The starting design was an antibody Fv that sat across a mostly helical face of bacterial ribosome hibernation promoting factor. All structures and outcomes here are model predictions, and experiments might show something different.

Target sequence: MDIRIQAIHFDATEQLKAFIQKKLEKLTRFADDIQAAEVVLKVVKPEVSNNKEASIKLKVNGADFFVDKTGNSFEESVDLCIDVLKRKLEKHKEA

Starting design: VH: QVQLVQSGAEVKKPGASVKVSCKASGYTFTNQEINWMRQAPGQGLEWMGWILPRSGLITYADKFQGRVTFTLDTSISTAYMELSRLRSDDTAVYYCARPVQRTGGPGYAYWGQGTLVTVSS VL: DVVMTQSPLSLPVTLGQPASISCRSSQSLQDSLGSTYLHWYLQKPGQSPQLLIYLVSKRASGVPDRFSGSGSGTDFTLKISRVEAEDVGVYYCMQDSLDPDTFGQGTKLEIK

Predicted complex (target, then binder):
Amino acid sequence: MDIRIQAIHFDATEQLKAFIQKKLEKLTRFADDIQAAEVVLKVVKPEVSNNKEASIKLKVNGADFFVDKTGNSFEESVDLCIDVLKRKLEKHKEA
Amino acid sequence: QVQLVQSGAEVKKPGASVKVSCKASGYTFTNQEINWMRQAPGQGLEWMGWILPRSGLITYADKFQGRVTFTLDTSISTAYMELSRLRSDDTAVYYCARPVQRTGGPGYAYWGQGTLVTVSS
Amino acid sequence: DVVMTQSPLSLPVTLGQPASISCRSSQSLQDSLGSTYLHWYLQKPGQSPQLLIYLVSKRASGVPDRFSGSGSGTDFTLKISRVEAEDVGVYYCMQDSLDPDTFGQGTKLEIK
């Protein structure tokens, strides 16, 4: 799986990038044909809490899946996205 | 048909190293993780870690950190687990396994036949 | 680490009778959408483990419908409605919701 991580108007730490890469690579537990993942990290509404948005586009053979989630940290938001992507991958294979 | 075929049984002395191979067939080797488990005689299963052939990313279980090494030869679709500084309590059957069922869905659906490693003085 | 605790550890059963195996996790295995990453394996004598039940209650391909799984959160159960001779072996629950992956201690099912 090819992984691209883009942080909008900030520099993501190496620790955060490694966390994201590990979580995305574990999606292979749900499908054997995942080609690429594109991750965009963005702080939305910087004056409030719960403002760390993660958007993930997952390219699978014959389909693209897109999800965004916002949480109190980028790690939380990525975990929420991963949960949705796991479900989408399960349903896609069962269809 | 997905198959994982492991190398044969080994007898080692304490302090030695062992390298177990796991040859994969029936799927695109780079598409799936390889997990390593072991089972001491009369005991349950213990997860040792995993490697992703496409990226080379590795996670070792904390218990084995510093003694275990996972490697690959992608040209022959083979994963390796090397355990160093062997002790008598490393005597076990070692398994490789991969997830994702043929019909989809999670769980370790494919297991190697196991490799008995005996460590005796 | 998530501790997986099975009960009983030894299960002698009369052929044709039901069997029930409990598995408890030290933490919830449920994700934010309610999916629960708890799986059951059977290791028959002299063989590698085989996947039996995945995601609490779903049977793997080729698994007879006399096997069923249930549970939620931290408490899970595997049931065999009528034990057959081929069901002898050691049953493991396993979670891959939280790192590292962890197995229960195993439940040895024997025909008495």

Numbering is sequential along each chain, rather than by an antibody scheme. At the centre, target Arg29 formed salt bridges with heavy-chain Glu33 and light-chain Asp96 and Asp101, while CDR-H3 covered target Phe30. On one flank, CDR-H2 lay along target Gln21, Glu25 and Lys26. On the other, CDR-L1 met the helix bearing target Asp83 and Arg87.

## Heavy-chain 57

Phenylalanine in place of heavy-chain Leu57 was predicted to be beneficial. The CDR-H2 ring kept leucine's contacts with target Gln21 and Glu25 and added Lys22, probably because a broad face covers more of these long side chains. Nearby, heavy-chain Ser55 gained a hydrogen bond to target Glu25, although contacts with target Met1 and Glu94 were lost. This candidate became the template, the best design so far and the base for further changes.

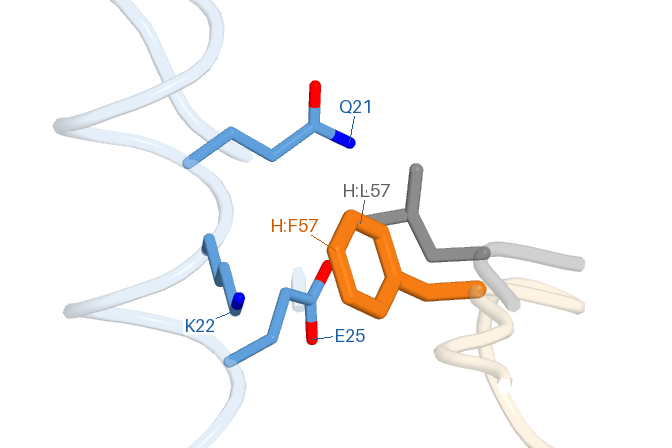
Phenylalanine (orange) in place of heavy-chain Leu57 (gray), with target Gln21, Lys22 and Glu25 in blue. Only one of the repeated predictions is pictured each time, with dashes for its possible hydrogen bonds; the text goes by what most predictions agree on, which may be fewer bonds.

## Heavy-chain 57 and light-chain 33

Aspartate in place of heavy-chain Phe57, with phenylalanine in place of light-chain Leu33, was predicted to be strongly deleterious. No reliable pose emerged. Aspartate would put a negative charge beside target Glu25, and the new CDR-L1 ring might crowd target Asp83, Val84 and Arg87, where leucine had fitted. Either could have been responsible.

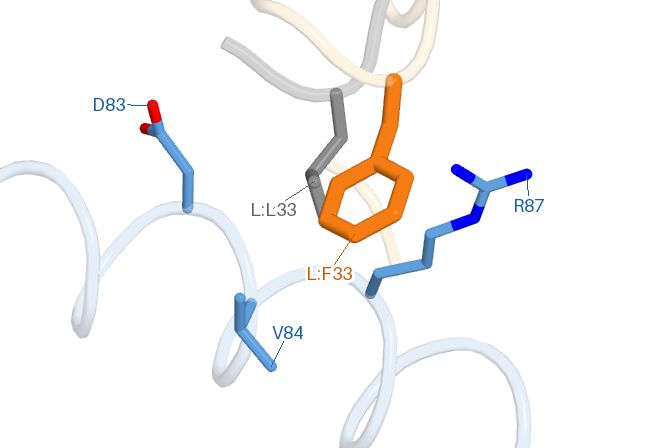
Phenylalanine in place of light-chain Leu33, overlaid on the template's pose with target Asp83, Val84 and Arg87.

## Light-chain 96

Valine in place of light-chain Asp96 was predicted to be neutral, and the template stayed. The CDR-L3 salt bridge to target Arg29 gave way to a glancing contact. With other carboxylates still around that arginine, this one seemed dispensable.

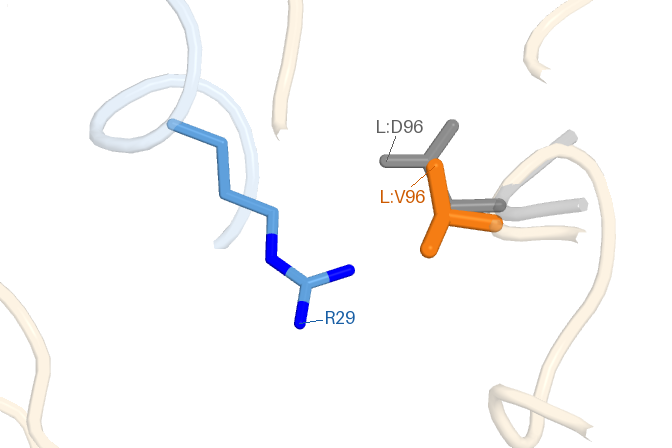
Valine in place of light-chain Asp96, beside target Arg29.

## Heavy-chain 54 and light-chain 33

A candidate with lysine in place of heavy-chain Arg54 and valine in place of light-chain Leu33 was predicted to be beneficial and became the template. Valine preserved the packing against target Asp83, Val84 and Arg87 and the backbone hydrogen bond to Arg87. Lysine gave up the salt bridge that arginine had by then formed with target Asp33, while light-chain Asp99 gained one with target Lys23. These contacts did not clearly explain the gain or assign it to either change.

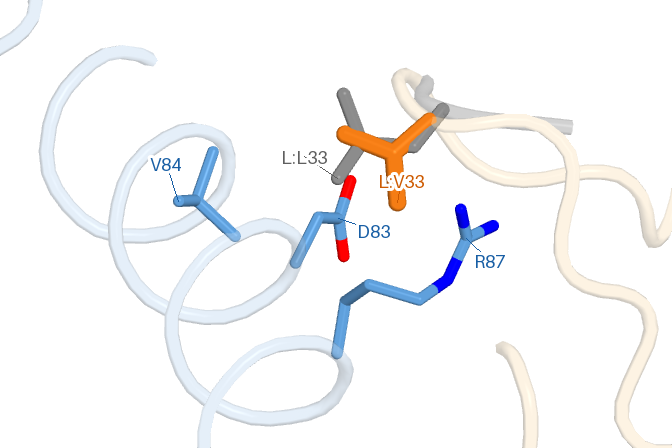
Valine in place of light-chain Leu33, with target Asp83, Val84 and Arg87.

## Heavy-chain 101 and light-chain 34

Glutamate in place of heavy-chain Gln101 and aspartate in place of light-chain Gly34 were together predicted to be deleterious. The CDR-H3 glutamate kept the backbone hydrogen bond to target Lys93 but brought a like charge near target Asp32. The aspartate found no lasting partner, where glycine had grazed target Arg87. Repulsion or lost loop flexibility may have been the cost.

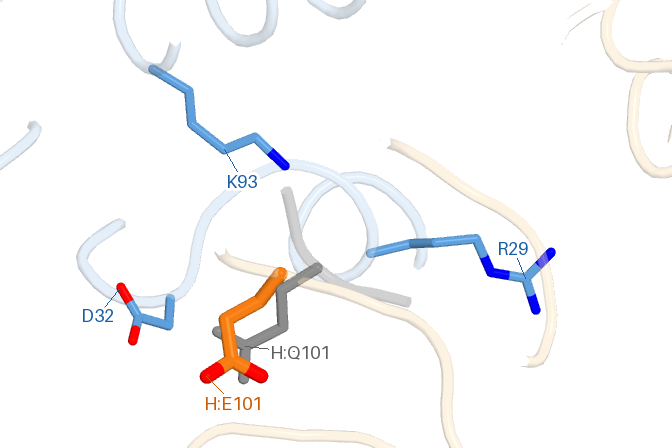
Glutamate in place of heavy-chain Gln101, with target Arg29, Asp32 and Lys93.

## Leucine at heavy-chain 104

With leucine in place of heavy-chain Gly104, the predicted effect was neutral, so glycine stayed. This CDR-H3 residue had only brushed target Phe30 and Glu90, and the larger side chain found nothing steady to rest against.

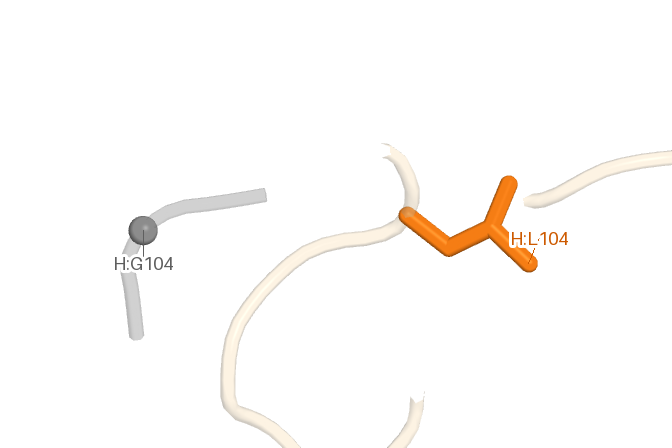
Leucine in place of heavy-chain Gly104, with the template overlaid on the candidate's pose.

## Light-chain 32 and 33

Arginine in place of light-chain Ser32, alongside leucine in place of light-chain Val33, was predicted to be highly deleterious. The Fv could no longer be placed with confidence. Since leucine had been accommodated earlier, arginine was the likelier cause: it would remove serine's side-chain hydrogen bond to target Asp83 and add bulk and positive charge near target Arg87.

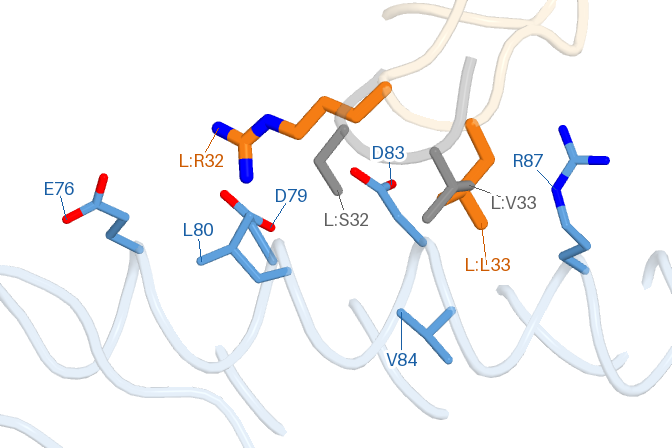
Arginine and leucine in place of light-chain Ser32 and Val33, with target residues including Asp83, Val84 and Arg87.

## Heavy-chain 57 and light-chain 34

Pairing tyrosine in place of heavy-chain Phe57 with arginine in place of light-chain Gly34 was predicted to be strongly deleterious. The pose was uncertain. Arginine might repel target Arg87, which glycine had skimmed, or the added hydroxyl might disturb the ring's fit against target Gln21, Lys22 and Glu25.

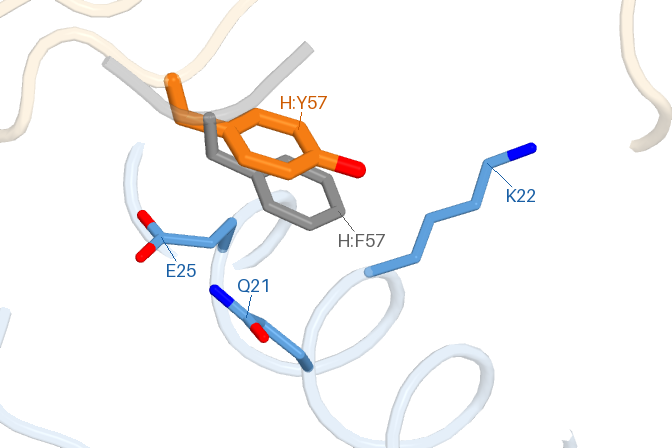
Tyrosine in place of heavy-chain Phe57, with target Gln21, Lys22 and Glu25.

## Glutamate at heavy-chain 104

Glutamate in place of heavy-chain Gly104 was predicted to be neutral and was not kept. Glycine's faint contacts with target Phe30 and Glu90 were replaced by nothing persistent. Tolerance of both leucine and glutamate suggested that side chains here lay outside the interface.

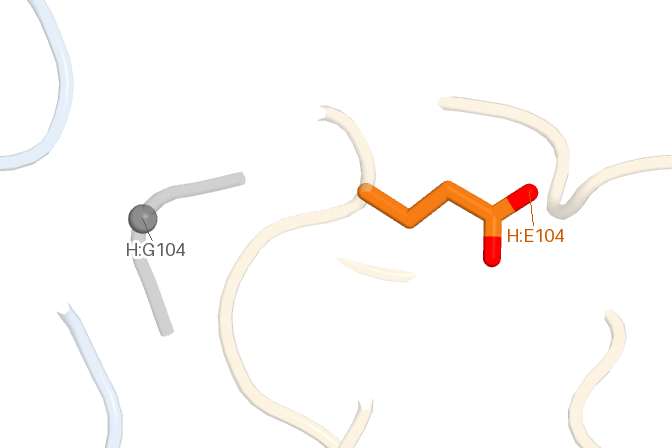
Glutamate in place of heavy-chain Gly104, with the template overlaid on the candidate's pose.

## Heavy-chain 57 and light-chain 58

For leucine in place of heavy-chain Phe57 plus asparagine in place of light-chain Lys58, the prediction was severely deleterious. No dependable complex was obtained. Losing the ring's packing on target Gln21, Lys22 and Glu25 may have contributed. However, the starting design had docked with leucine, and the CDR-L2 lysine had no stable partner in the template, so the size of the loss remained unexplained.

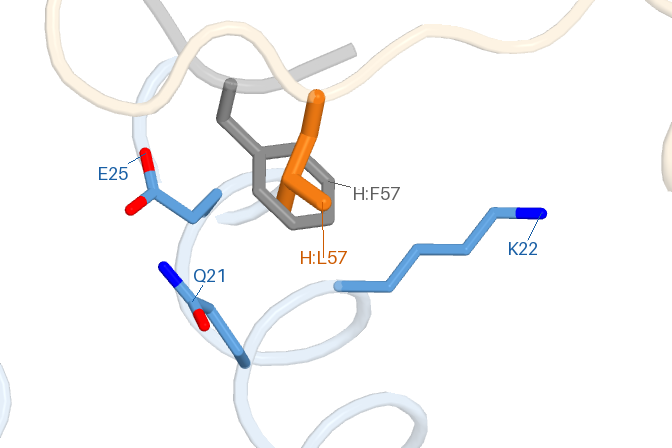
Leucine in place of heavy-chain Phe57, with target Gln21, Lys22 and Glu25.

## Heavy-chain 59 and light-chain 99

Tyrosines in place of heavy-chain Thr59 and light-chain Asp99 were predicted to be strongly deleterious. The docking became unreliable. Both original residues had touched target Lys22, and the aspartate had formed salt bridges with target Lys22, Lys23 and Lys26. Removing the countercharge to this basic patch was a plausible cause, though crowding by either ring was also possible.

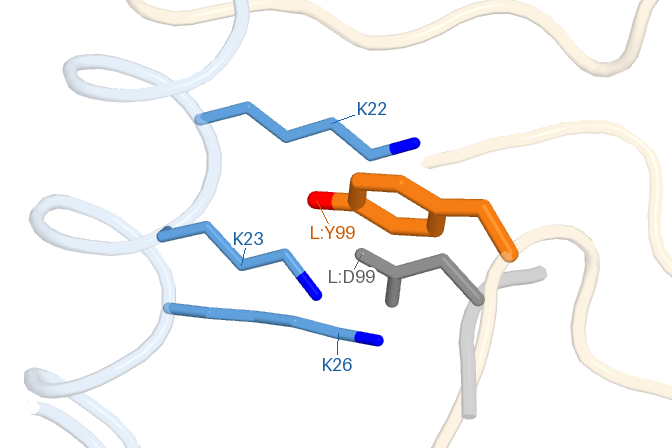
Tyrosine in place of light-chain Asp99, overlaid on the template's pose with target Lys22, Lys23 and Lys26.

## Light-chain 31 and 33

Histidine in place of light-chain Asp31, combined with tryptophan in place of light-chain Val33, was predicted to be highly deleterious. No convincing arrangement was found. Aspartate had rested against target Asp83, and valine against Asp83, Val84 and Arg87. Tryptophan may have been too large for so close an approach, but its effect could not be separated from histidine's.

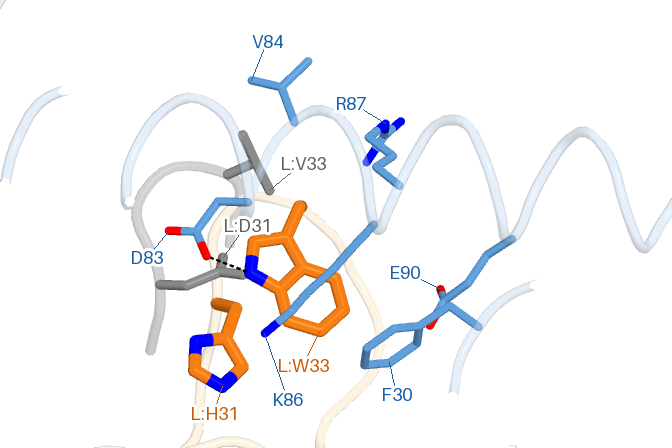
Histidine and tryptophan in place of light-chain Asp31 and Val33, with target residues including Asp83, Val84 and Arg87.

## Light-chain 31

On its own, serine in place of light-chain Asp31 was predicted to be strongly deleterious. It should have relieved the like-charge pairing with target Asp83, yet the pose became doubtful. The contacts offered little explanation; perhaps aspartate shaped CDR-L1 or complemented the basic residues on that target helix.

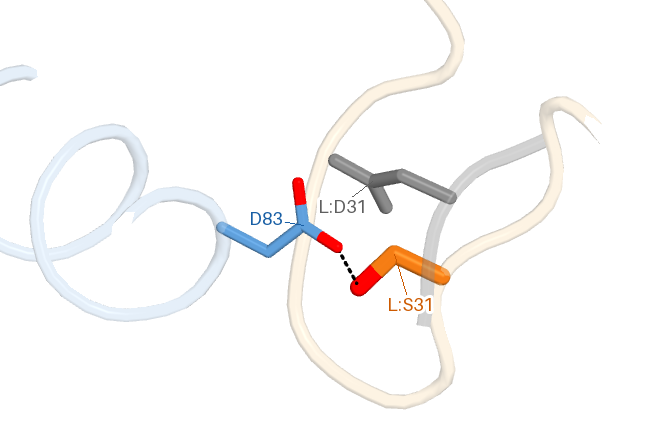
Serine in place of light-chain Asp31, beside target Asp83.

## Heavy-chain 33 and 108

Glutamine in place of heavy-chain Glu33, with phenylalanine in place of heavy-chain Tyr108, was predicted to be strongly beneficial, and both entered the template. In CDR-H1, glutamine traded the salt bridge with target Arg29 for hydrogen bonds and packing with both Thr28 and Arg29. In CDR-H3, phenylalanine lay against that arginine, where tyrosine had hydrogen-bonded to it. Heavy-chain Gln32 and Arg98 also engaged target Asp32. An already acidic pocket may have gained more from close fit than from another charge, though neither change was tested alone.

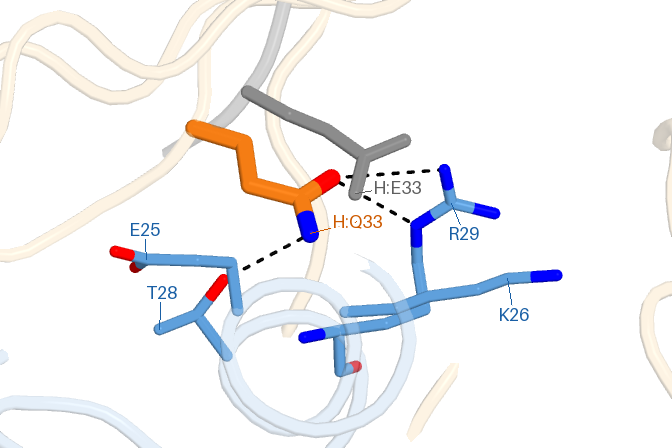
Glutamine in place of heavy-chain Glu33, with target Glu25, Lys26, Thr28 and Arg29.

## Heavy-chain 98

Tyrosine in place of heavy-chain Arg98 was predicted to be neutral, leaving the template unchanged. The salt bridge to target Asp32 disappeared, as did hydrogen bonds from heavy-chain Gln32, and tyrosine made no lasting contact. New hydrogen bonds from heavy-chain Gln101 to the backbone of target Thr28 and Arg29 may have compensated.

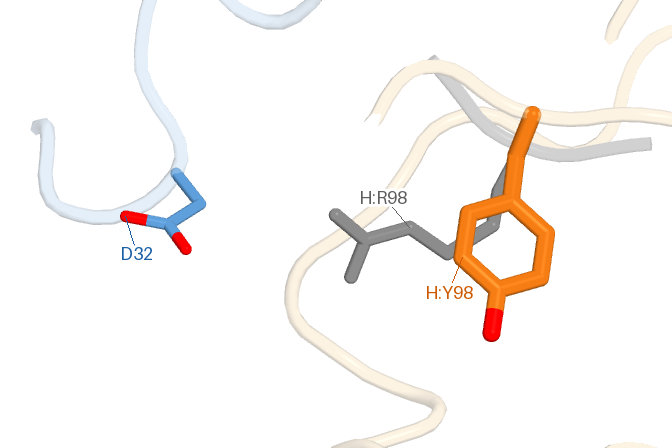
Tyrosine in place of heavy-chain Arg98, with target Asp32.

## Heavy-chain 54

Restoring arginine in place of heavy-chain Lys54 was predicted to be neutral, and lysine was retained. In this template lysine reached target Asp33, and arginine made the same salt bridge. That equivalence hinted that light-chain Val33 had mattered more in their earlier pairing, although the background differed.

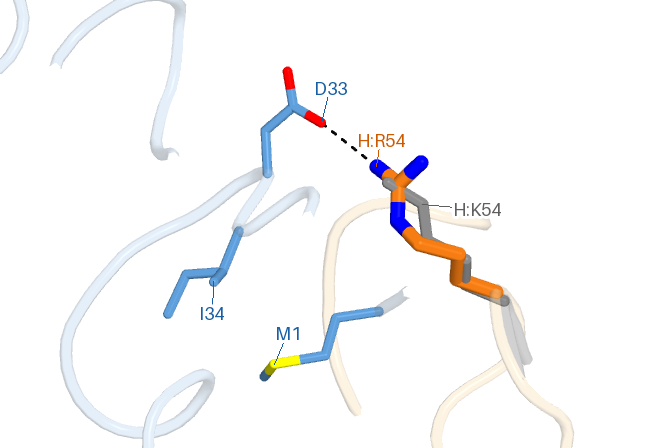
Arginine in place of heavy-chain Lys54, with target Met1, Asp33 and Ile34.

## Heavy-chain 55 and light-chain 35

Methionine in place of heavy-chain Ser55 and threonine in place of light-chain Ser35 were jointly predicted to be strongly deleterious. Threonine kept the hydrogen bond to target Arg87, whereas methionine exchanged one with target Glu25 for contact with target Met1. Heavy-chain Trp50 and Phe57 also lost packing on target Lys26 and Gln21, respectively, suggesting that methionine may have unsettled CDR-H2.

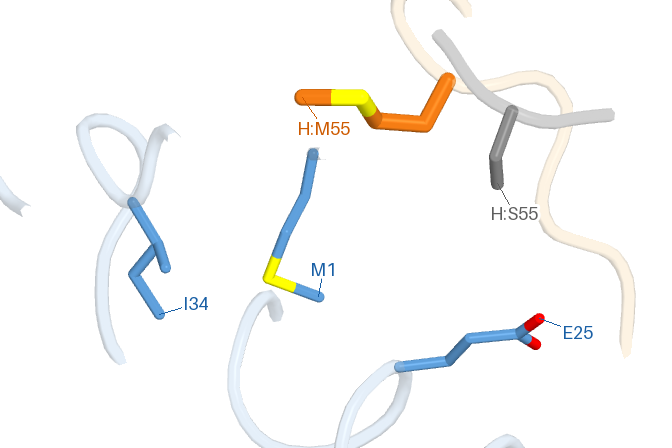
Methionine in place of heavy-chain Ser55, with target Met1, Glu25 and Ile34.

## What the predictions favored

The best candidate carried heavy-chain Gln33, Lys54, Phe57 and Phe108 with light-chain Val33. Together these changes were predicted to be strongly beneficial relative to the start, and the interface was modelled with confidence.

Its sequence: VH: QVQLVQSGAEVKKPGASVKVSCKASGYTFTNQQINWMRQAPGQGLEWMGWILPKSGFITYADKFQGRVTFTLDTSISTAYMELSRLRSDDTAVYYCARPVQRTGGPGFAYWGQGTLVTVSS VL: DVVMTQSPLSLPVTLGQPASISCRSSQSLQDSVGSTYLHWYLQKPGQSPQLLIYLVSKRASGVPDRFSGSGSGTDFTLKISRVEAEDVGVYYCMQDSLDPDTFGQGTKLEIK

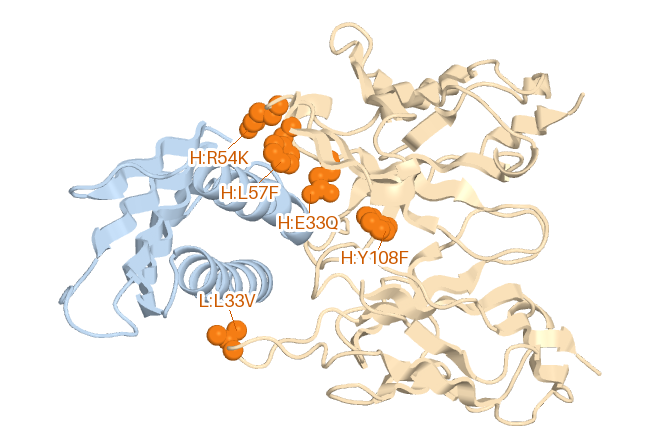
The whole complex, with the target pale blue, the binder pale orange and side chains that differ from the start as orange spheres.

The predictions favored enclosing target Arg29 with a mixture of chemistries: a neutral amide at heavy-chain 33 paired with phenylalanine at 108, and carboxylates from CDR-L3. Beside them, heavy-chain Val100 and Pro106 and light-chain Tyr37 covered target Phe30. Along the helix bearing target Glu25, the preferred set was phenylalanine at heavy-chain 57, a small hydrogen-bonding residue at heavy-chain 55, and an acid at light-chain 99 facing the lysines. Against target Asp83 and Arg87, it was light-chain Asp31, Ser32, a compact aliphatic residue at 33 and Gly34.

Heavy-chain 54, 98 and 104 and light-chain 96 tolerated the changes tried. The predictions argued against bulkier residues in CDR-L1 and new acids beside target Glu25 or Asp32, though that evidence came from paired changes. They also argued against removing light-chain Asp31 merely because its charge looked mismatched.